Q: A glutamate sits in a loop between a glycine and a pair of isoleucines on the target, the thiamine biosynthesis protein ThiS from Chloroflexota. The binder is an antibody Fv, numbered sequentially along each chain.

Target: MEVIINGKATEIHQSMSIVDYLTSIGFDKKVSIAVAINGEIIPKGEYGETQLKTGDSMEVVRAIGGG

Starting design: VH: EVQLQQSGAEIVRSGASVKLSCAASGFSFDKLLIHWVKQRPEQGLEWIGWIAQDDVVIAYAPKFQGKATMTADTSSNTAYLQLSRLTSEDTAVYFCNGRRRSRRAPKNNYWGQGTTLTVSS VL: DVLMTQTPLSLPVSLGDQASISCRSSQSLLRSDGGQSLEWYLQKPGQSPKLLIYKVSNRFSGVPDRFSGSGSGTDFTLKISRVEAEDLGVYYCFQKRILNSTFGGGTKLEIK

Backbone model:
Amino acid sequence: MEVIINGKATEIHQSMSIVDYLTSIGFDKKVSIAVAINGEIIPKGEYGETQLKTGDSMEVVRAIGGG
Amino acid sequence: EVQLQQSGAEIVRSGASVKLSCAASGFSFDKLLIHWVKQRPEQGLEWIGWIAQDDVVIAYAPKFQGKATMTADTSSNTAYLQLSRLTSEDTAVYFCNGRRRSRRAPKNNYWGQGTTLTVSS
Amino acid sequence: DVLMTQTPLSLPVSLGDQASISCRSSQSLLRSDGGQSLEWYLQKPGQSPKLLIYKVSNRFSGVPDRFSGSGSGTDFTLKISRVEAEDLGVYYCFQKRILNSTFGGGTKLEIK
């Protein structure tokens, strides 16, 4: 299925959560990030419950120390 | 019913620090995204930043980096805004705004009543 | 920072008039999904702001249908089809980005 990640069309496996995606790209858990789906900020504790859907726009950015 | 109750008005001397609070009731505080907003007398709204309590992820507007410190205590359902090295420019009403993630649309948008901070010289 | 410029700064009206408030962003707000995280707020004197419109054109719960939002890219408009006394106050547009959100400067809707 296709999603837009940081403005780039990206093919991902069906039924992936945010945490599944981050794991699939080898994300280092020590890096602080912020994630938004379709303009809505997702708390980190909800990454495992938040499923990505075809046509979603996700922004993943480094949260650099309070700002 | 969800309510955000902010701490009472403060008068603080220039150069000092102050810590303002925003307490949530009627909802799981750990599921709220808390924004802080500043409004100087007879001026518009300024976004300070947001904090997500369940993982302590924080973003600040560049203007407030180094001035504002946001924290939260999930055991007391309270978010805090600390302002340091106070000047007359910090005299303002400060609002907290709580938002819950919803399925791609805002489901909730709660505002505290505001806290008036006066910085005296 | 994305600068949000509102016009007019003050909008005097008679009750029953149509009102139109403009908001312009210094950068396109268009996301890759075609959506735009632009909101409109009303602040009445002595009160906290209240959400009226989200994602450009969607009315928040309880907001009367005389309020409508439109626009795309850098140019956005809030319209009030028939102004009522309860609509008076200051209107703000707000762009929501994950690391830096910004308010417009405000438009005061007031009686002529």
């Amino acid at each position: 299925m296709e999603v837009i990640i940081n403005g780039k069309a990206t093919e991902i496996h069906q039924s992936m959560s945010i945490v599944d995606y981050l794991t699939s790209i080898g994300f280092d858990k020590k890096v602080s990030i912020a994630v938004a789906i379709n303009g809505e900020i997702i708390p980190k504790g909800e990454y495992g419950e938040t499923q990505l859907k075809t046509g979603d726009s996700m922004e993943v950015v480094r949260a650099i120390g309070g700002g | 019913e969800v309510q955000l109750q902010q701490s009472g008005a403060e008068i603080v001397r220039s150069g000092a620090s102050v810590k303002l609070s925003c307490a949530a009731s009627g909802f799981s505080f750990d599921k709220l995204l808390i924004h802080w907003v500043k409004q100087r007398p007879e001026q518009g709204l300024e976004w300070i930043g947001w904090i997500a309590q369940d993982d302590v992820v924080i973003a600040y507007a560049p203007k407030f980096q180094g001035k504002a410190t946001m924290t939260a205590d999930t055991s007391s359902n309270t978010a805090y805004l600390q302002l340091s090295r106070l000047t007359s420019e910090d005299t303002a009403v400060y609002f907290c705004n709580g938002r819950r993630r919803s399925r791609r649309a805002p489901k909730n948008n709660y505002w505290g009543q505001g806290t008036t901070l006066t910085v005296s010289s | 920072d994305v600068l949000m410029t509102q016009t007019p700064l003050s909008l005097p009206v008679s009750l029953g008039d149509q009102a139109s408030i403009s908001c312009r962003s210094s950068q396109s707000l268009l996301r890759s999904d075609g959506g735009q995280s632009l909101e409109w707020y009303l602040q009445k004197p002595g009160q906290s702001p209240k959400l009226l419109i989200y994602k450009v054109s969607n009315r928040f719960s309880g907001v009367p249908d005389r309020f409508s939002g439109s626009g795309s890219g850098t140019d956005f408009t809030l319209k009030i089809s028939r102004v009522e006394a309860e609509d008076l106050g200051v209107y703000y547009c707000f762009q929501k980005r994950i690391l830096n959100s910004t308010f417009g400067g405000g438009t005061k809707l007031e009686i002529k």

What kind of evidence is there?

A: Every structure and every effect on binding here is computed, not measured.

Q: The first trial puts lysine in place of heavy-chain Ile58, threonine in place of heavy-chain Asn109 and valine in place of light-chain Ser37. What happens?

A: The starting design has no reliable placement on the target, so these residues have no known partners. Predicted binding is essentially unchanged, and the placement stays uncertain.

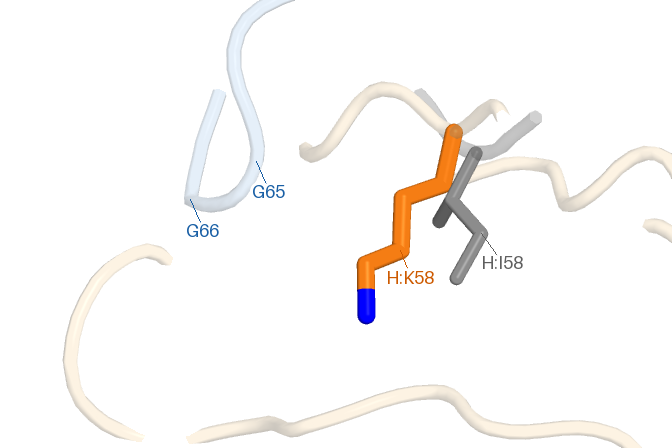
Lysine in place of heavy-chain Ile58 with target Gly65 and Gly66, colored, as in every close-up, gray for the old side chain, orange for the new and blue for the target. In every panel, a dashed line is a polar contact in that particular model; the description keeps to bonds found in a majority of the models.

Q: What about methionine in place of heavy-chain Trp50, asparagine in place of light-chain Asp33 and aspartate in place of light-chain Leu99?

A: Their original contacts are also unknown. The variant ranks about level with the start and finds no dependable position either.

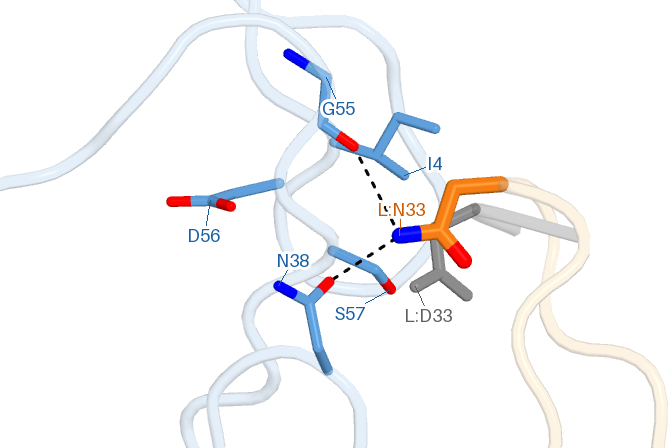
Asparagine in place of light-chain Asp33, with target Ile4, Asn38, Gly55, Asp56 and Ser57.

Q: And tyrosine in place of heavy-chain Leu33, in CDR-H1?

A: The leucine has no established partner. The edit is computed to be unfavorable. The ring may be too bulky, but there are no trustworthy contacts to show it.

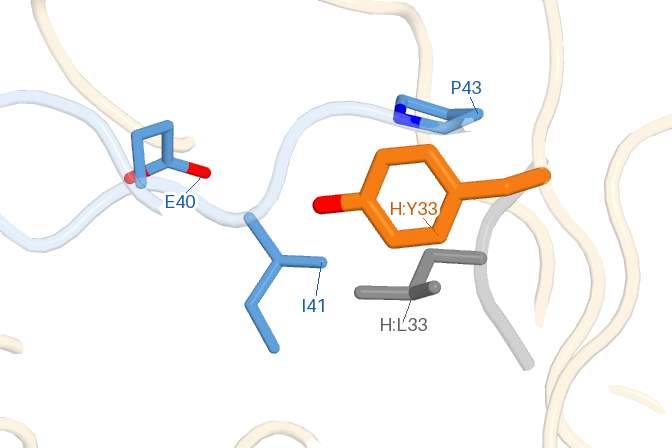
Tyrosine in place of heavy-chain Leu33, with target Glu40, Ile41 and Pro43.

Q: What does glycine in place of heavy-chain Asp55 do?

A: This CDR-H2 aspartate has no known contacts, and removing its side chain leaves predicted binding much the same. The glycine makes no consistent contact with the target.

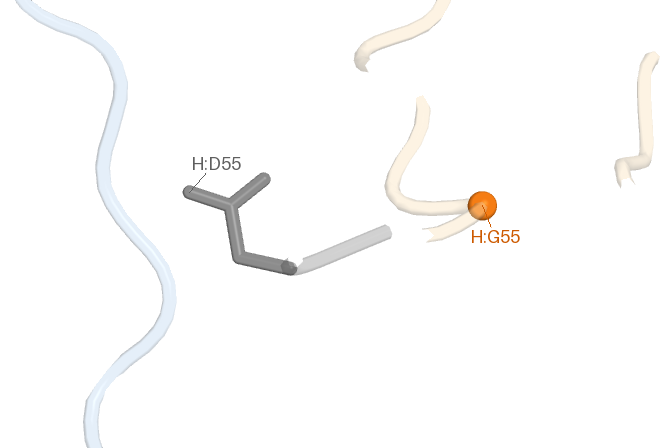
Glycine in place of heavy-chain Asp55, with the old binder laid onto the new pose and no target residue near enough to draw.

Q: And next door, threonine in place of heavy-chain Asp54?

A: Again the old partners are unknown, and the ranking hardly moves. The threonine only brushes target Lys44 and Gly45. The starting design remains the best so far.

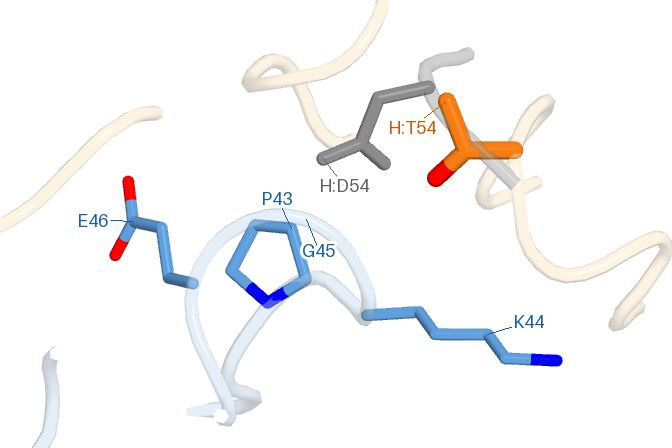
Threonine in place of heavy-chain Asp54, with target Pro43, Lys44, Gly45 and Glu46.

Q: How does proline in place of heavy-chain Arg104, in CDR-H3, fare?

A: The arginine has no assignable contacts. With proline, predicted binding is stronger, making this the best design so far, and an interface can now be described. The proline itself has no lasting hold on the target, so its contacts don't explain the gain. Its ring restricts the backbone and may steady the loop.

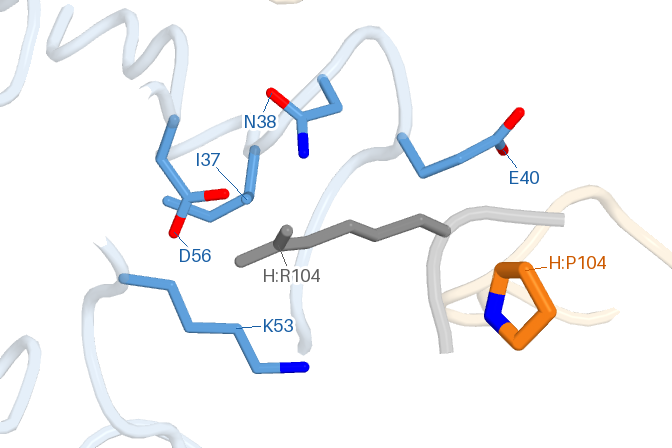
Proline in place of heavy-chain Arg104, with target Ile37, Asn38, Glu40, Lys53 and Asp56.

Q: On that design, what about tyrosine in place of heavy-chain Arg101?

A: The arginine rests against target Ile41 and Pro43. The edit is computed to be about neutral and is not kept. Tyrosine lies against target Ile37, Glu40 and Ile42 instead. Heavy-chain Lys31 and Arg103 gain packing, but light-chain Ser32 and Asp33 lose contacts, and light-chain Glu39 nears the like-charged target Glu40. These changes may cancel.

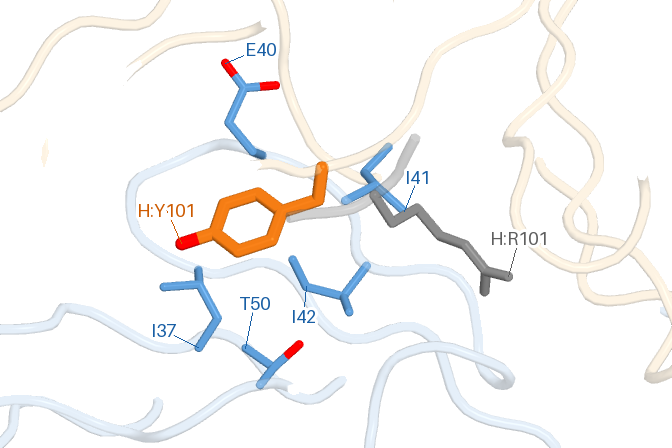
Tyrosine in place of heavy-chain Arg101, with the old binder laid onto the new pose and target Ile37, Glu40, Ile41, Ile42 and Thr50 drawn.

Q: In the light chain, what comes of glycine in place of Arg31, leucine in place of Ser32 and methionine in place of Ile98?

A: Arg31 hydrogen-bonds to the backbone of target Asn38 and packs against that residue and Gly39. Ser32 touches target Ile4 and hydrogen-bonds to Ser57. Ile98 covers the target's nonpolar Ala34, Ala36, Ile41 and Val61. Predicted binding is far weaker, and the placement becomes unreliable. Disturbing polar and nonpolar anchors together is the likely cause, though no single edit can be blamed.

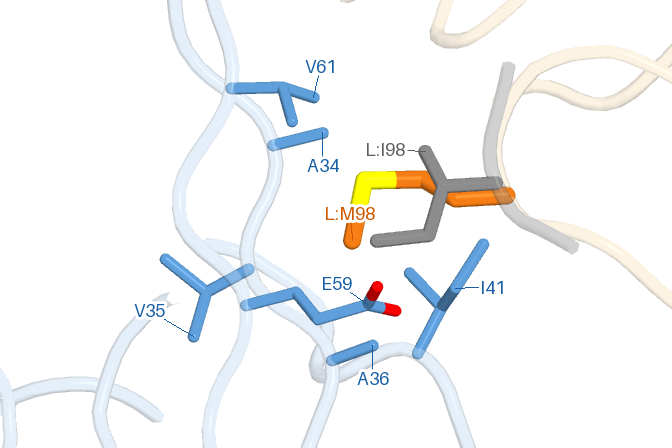
Methionine in place of light-chain Ile98, with target Ala34, Val35, Ala36, Ile41, Glu59 and Val61.

Q: What about glutamine in place of heavy-chain Arg103, leucine in place of heavy-chain Pro106 and alanine in place of light-chain Ser37?

A: Arg103 forms a salt bridge with target Asp56 and a hydrogen bond to the Gln51 backbone, although it sits near the positive Lys53. Pro106 grazes target Glu40, and Ser37 grazes target Gly39. The variant ranks lower and cannot be placed with confidence. Glutamine has no charge to pair with the aspartate, which is a plausible cause, but the other edits may contribute.

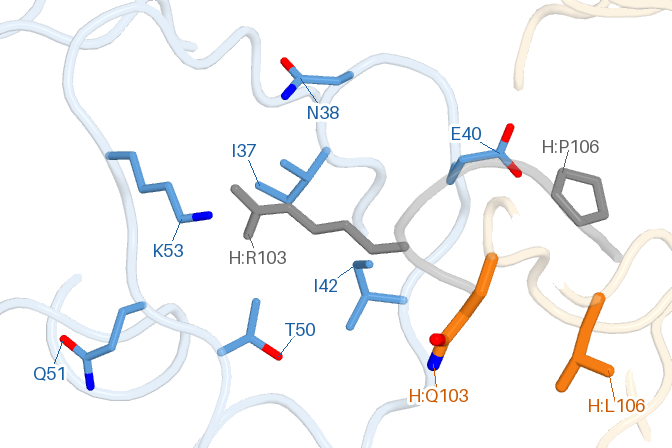
Glutamine in place of heavy-chain Arg103 and leucine in place of heavy-chain Pro106, laid onto the earlier design's pose, with target Ile37, Asn38, Glu40, Ile42, Thr50, Gln51 and Lys53.

Q: And lysine in place of heavy-chain Ile58, serine in place of heavy-chain Pro106 and leucine in place of light-chain Arg31?

A: Ile58 shares a backbone hydrogen bond with target Ile64 and touches Gly67. Pro106 skims target Glu40, while Arg31 holds target Asn38 and Gly39. The set is predicted to diminish binding sharply, leaving no dependable pose. Both variants that replace light-chain Arg31 fall steeply, suggesting its hydrogen-bonding side chain matters, though neither isolates it.

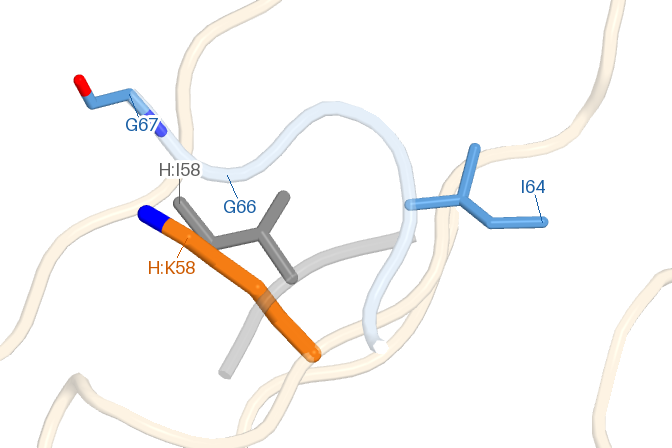
Lysine in place of heavy-chain Ile58, with target Ile64, Gly66 and Gly67.

Q: What happens with arginine in place of heavy-chain Lys31, alanine in place of heavy-chain Ile58 and asparagine in place of light-chain Asp33?

A: Lys31 has no regular partner, Ile58 lies along the target's tail at Ile64 and Gly67, and Asp33 leans on target Asn38 and Ser57. The combination is computed to be favorable and becomes the best design so far. The new arginine just reaches target Glu46, and alanine keeps the backbone bond to target Ile64. Asparagine hydrogen-bonds to target Asn38 and the Gly55 backbone, although light-chain Ser32 loses its bond to target Ser57. An amide can donate hydrogen bonds where a carboxylate cannot, which may help. The same asparagine was in an earlier neutral trial, however, so the credit stays with the group.

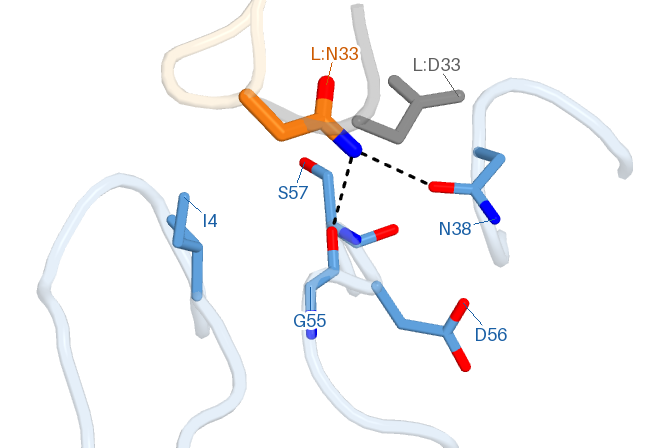
Asparagine in place of light-chain Asp33, with target Ile4, Asn38, Gly55, Asp56 and Ser57.

Q: Next come glycine in place of heavy-chain Val56, tyrosine in place of heavy-chain Arg101 and proline in place of light-chain Gly35. What follows?

A: Val56 shares a backbone hydrogen bond with target Gly66 and touches Gly67. Arg101 now packs against target Glu40 and Ile42, pairs with Glu46 and hydrogen-bonds to Thr50. Gly35 has no stable contact. This variant ranks higher, and all three edits carry forward. Glycine only grazes target Gly66, tyrosine keeps the packing on target Glu40 and Ile42, and proline meets target Asn38. Light-chain Arg31 leaves target Asn38 for a salt bridge with Glu59. Tyrosine alone was neutral earlier, so the gain may come from a rearranged CDR-L1.

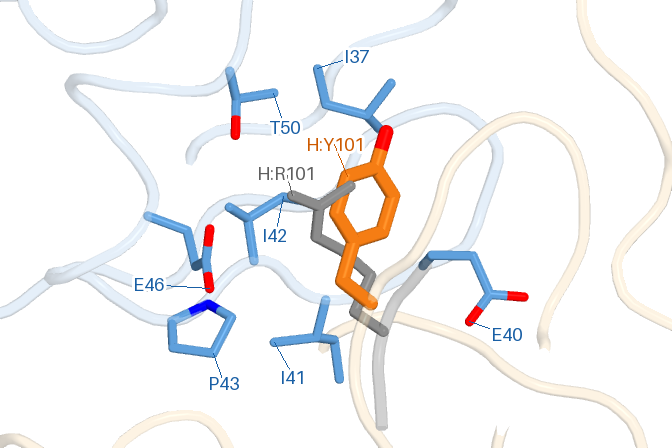
Tyrosine in place of heavy-chain Arg101, with target Ile37, Glu40, Ile41, Ile42, Pro43, Glu46 and Thr50.

Q: What about asparagine in place of heavy-chain Asp55, asparagine in place of heavy-chain Ala105 and valine in place of light-chain Ser37?

A: Asp55 rests on target Lys44, Ala105 has no steady partner, and Ser37 lightly touches target Asn38 and Gly39. Predicted binding is weaker. The binder shifts, and Asn55 hydrogen-bonds to the target Ile33 backbone, while the other new residues make no firm contact. Heavy-chain Arg31 loses target Glu46 and Glu49, and heavy-chain Asp54 loses its bond to the target Lys44 backbone. Those losses probably outweigh the new packing that the shift brings.

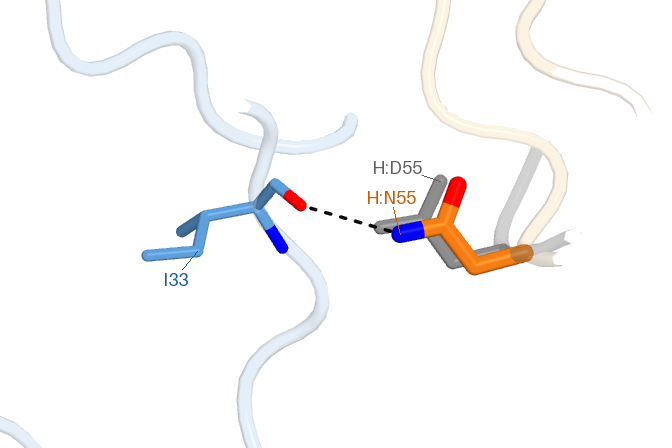
Asparagine in place of heavy-chain Asp55, with the old binder laid onto the new pose and target Ile33 drawn.

Q: And in the heavy chain, glutamate in place of Asp54, valine in place of Ala58 and lysine in place of Arg103?

A: Asp54 hydrogen-bonds to the backbone of target Lys44 and Gly45. Ala58 brushes target Ala63 and Ile64, and Arg103 engages target Gln51, Lys53 and Asp56. The variant ranks far lower. Valine packs against target Ile64, but glutamate loses the hydrogen bonds and lysine has no consistent contact. Both keep the old charge, so length and shape probably matter too.

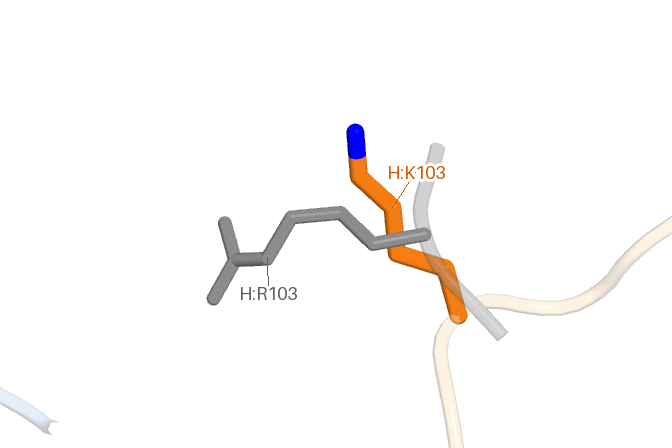
Lysine in place of heavy-chain Arg103, with the old binder laid onto the new pose and no target residue near enough to draw.

Q: How about threonine in place of heavy-chain Asp30, isoleucine in place of heavy-chain Leu33 and tyrosine in place of light-chain Phe60?

A: Only Leu33 has a steady contact, with target Ile41. The edits are predicted to boost binding, giving a new best design so far. Isoleucine spans target Ile41 and Pro43, threonine grazes that proline, and tyrosine stays out of contact. Heavy-chain Arg99 gains a salt bridge with target Glu40, and light-chain Ser37 hydrogen-bonds to the target backbone at Asn38 and Gly39, though light-chain Ile98 and heavy-chain Asp55 lose some packing. A snugger fit around the target's Glu40 loop may explain the gain.

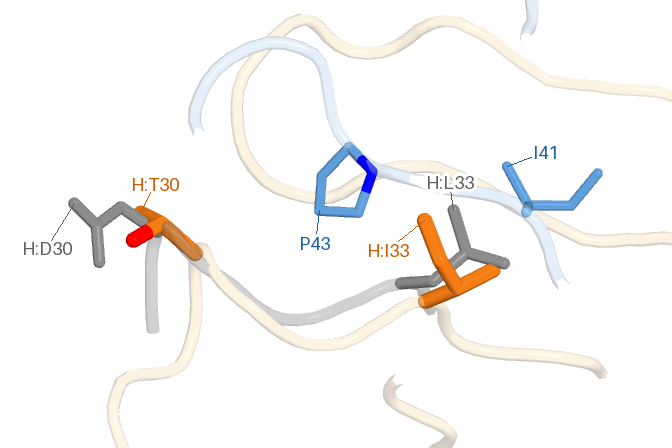
Isoleucine in place of heavy-chain Leu33 and threonine in place of heavy-chain Asp30, with target Ile41 and Pro43.

Q: What does serine in place of heavy-chain Arg103 do?

A: The arginine bonds to the target Gln51 backbone, packs against Lys53 and pairs with Asp56. The edit is computed to be unfavorable. Serine manages a hydrogen bond to target Lys53 but gives up the rest, and heavy-chain Arg99 loses its salt bridge with target Glu40. This single edit suggests that arginine's reach and charged, hydrogen-bonding tip suit the site, consistent with the glutamine and lysine variants.

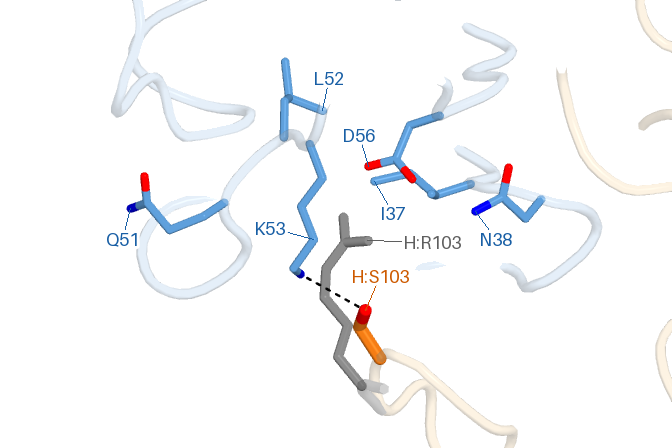
Serine in place of heavy-chain Arg103, with target Ile37, Asn38, Gln51, Leu52, Lys53 and Asp56.

Q: And glycine in place of heavy-chain Asp54, threonine in place of light-chain Ser37 and arginine in place of light-chain Lys96?

A: Asp54 bonds to the target backbone at Lys44 and Gly45, and Ser37 does so at Asn38 and Gly39. Lys96 touches target Gly39 and pairs with Glu40. Predicted binding is much weaker. Arginine keeps the salt bridge and bonds to the target Gly39 backbone, but glycine loses contact and threonine merely packs against that Gly39. The lost hydrogen bonds are the likely cost, even though heavy-chain Asp55 picks up the target Lys44 backbone.

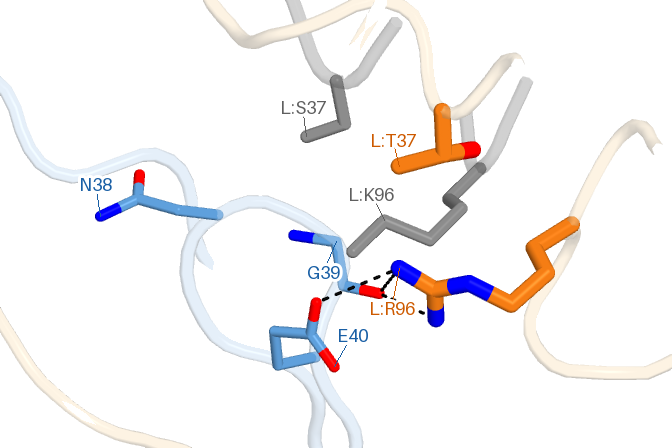
Arginine in place of light-chain Lys96 and threonine in place of light-chain Ser37, with target Asn38, Gly39 and Glu40.

Q: Which design comes out best overall?

A: The one with heavy-chain Thr30, Arg31, Ile33, Gly56, Ala58, Tyr101 and Pro104, and light-chain Asn33, Pro35 and Tyr60. Its predicted binding is far stronger than the start's, and its interface is modelled with confidence.

Final design: VH: EVQLQQSGAEIVRSGASVKLSCAASGFSFTRLIIHWVKQRPEQGLEWIGWIAQDDGVAAYAPKFQGKATMTADTSSNTAYLQLSRLTSEDTAVYFCNGRRYSRPAPKNNYWGQGTTLTVSS VL: DVLMTQTPLSLPVSLGDQASISCRSSQSLLRSNGPQSLEWYLQKPGQSPKLLIYKVSNRYSGVPDRFSGSGSGTDFTLKISRVEAEDLGVYYCFQKRILNSTFGGGTKLEIK

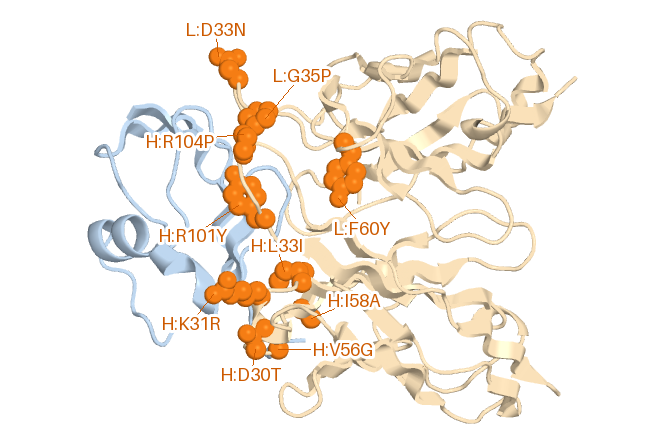
The whole final complex, with the target pale blue, the binder pale orange and the side chains that differ from the start as orange spheres.

Q: What does this target want from a binder?

A: The predictions favor positive side chains facing its acidic residues. Heavy-chain Arg99 and light-chain Lys96 meet target Glu40, heavy-chain Arg31 and Arg100 meet target Glu46, light-chain Arg31 meets target Glu59, and heavy-chain Arg103 meets target Asp56. Of these, Arg103 has the most direct support.

They favor nonpolar or aromatic side chains over the hydrophobic surface: heavy-chain Ile33 on target Ile41 and Pro43, heavy-chain Trp50 on target Ala34 and Ile41, heavy-chain Tyr101 on target Ile37 and Ile42, and light-chain Leu99 on target Ala34 and Val61. Exposed target backbone suits short polar side chains, such as heavy-chain Asp54 and light-chain Ser37, and heavy-chain Pro104 may help by shaping CDR-H3.

They disfavor tyrosine at heavy-chain position 33, as tried on the starting design, and replacing heavy-chain Arg103. With less certainty, since the edits came in groups, they also disfavor replacing light-chain Arg31, or replacing heavy-chain Asp54 or light-chain Ser37 once the interface has formed, even with a similar residue.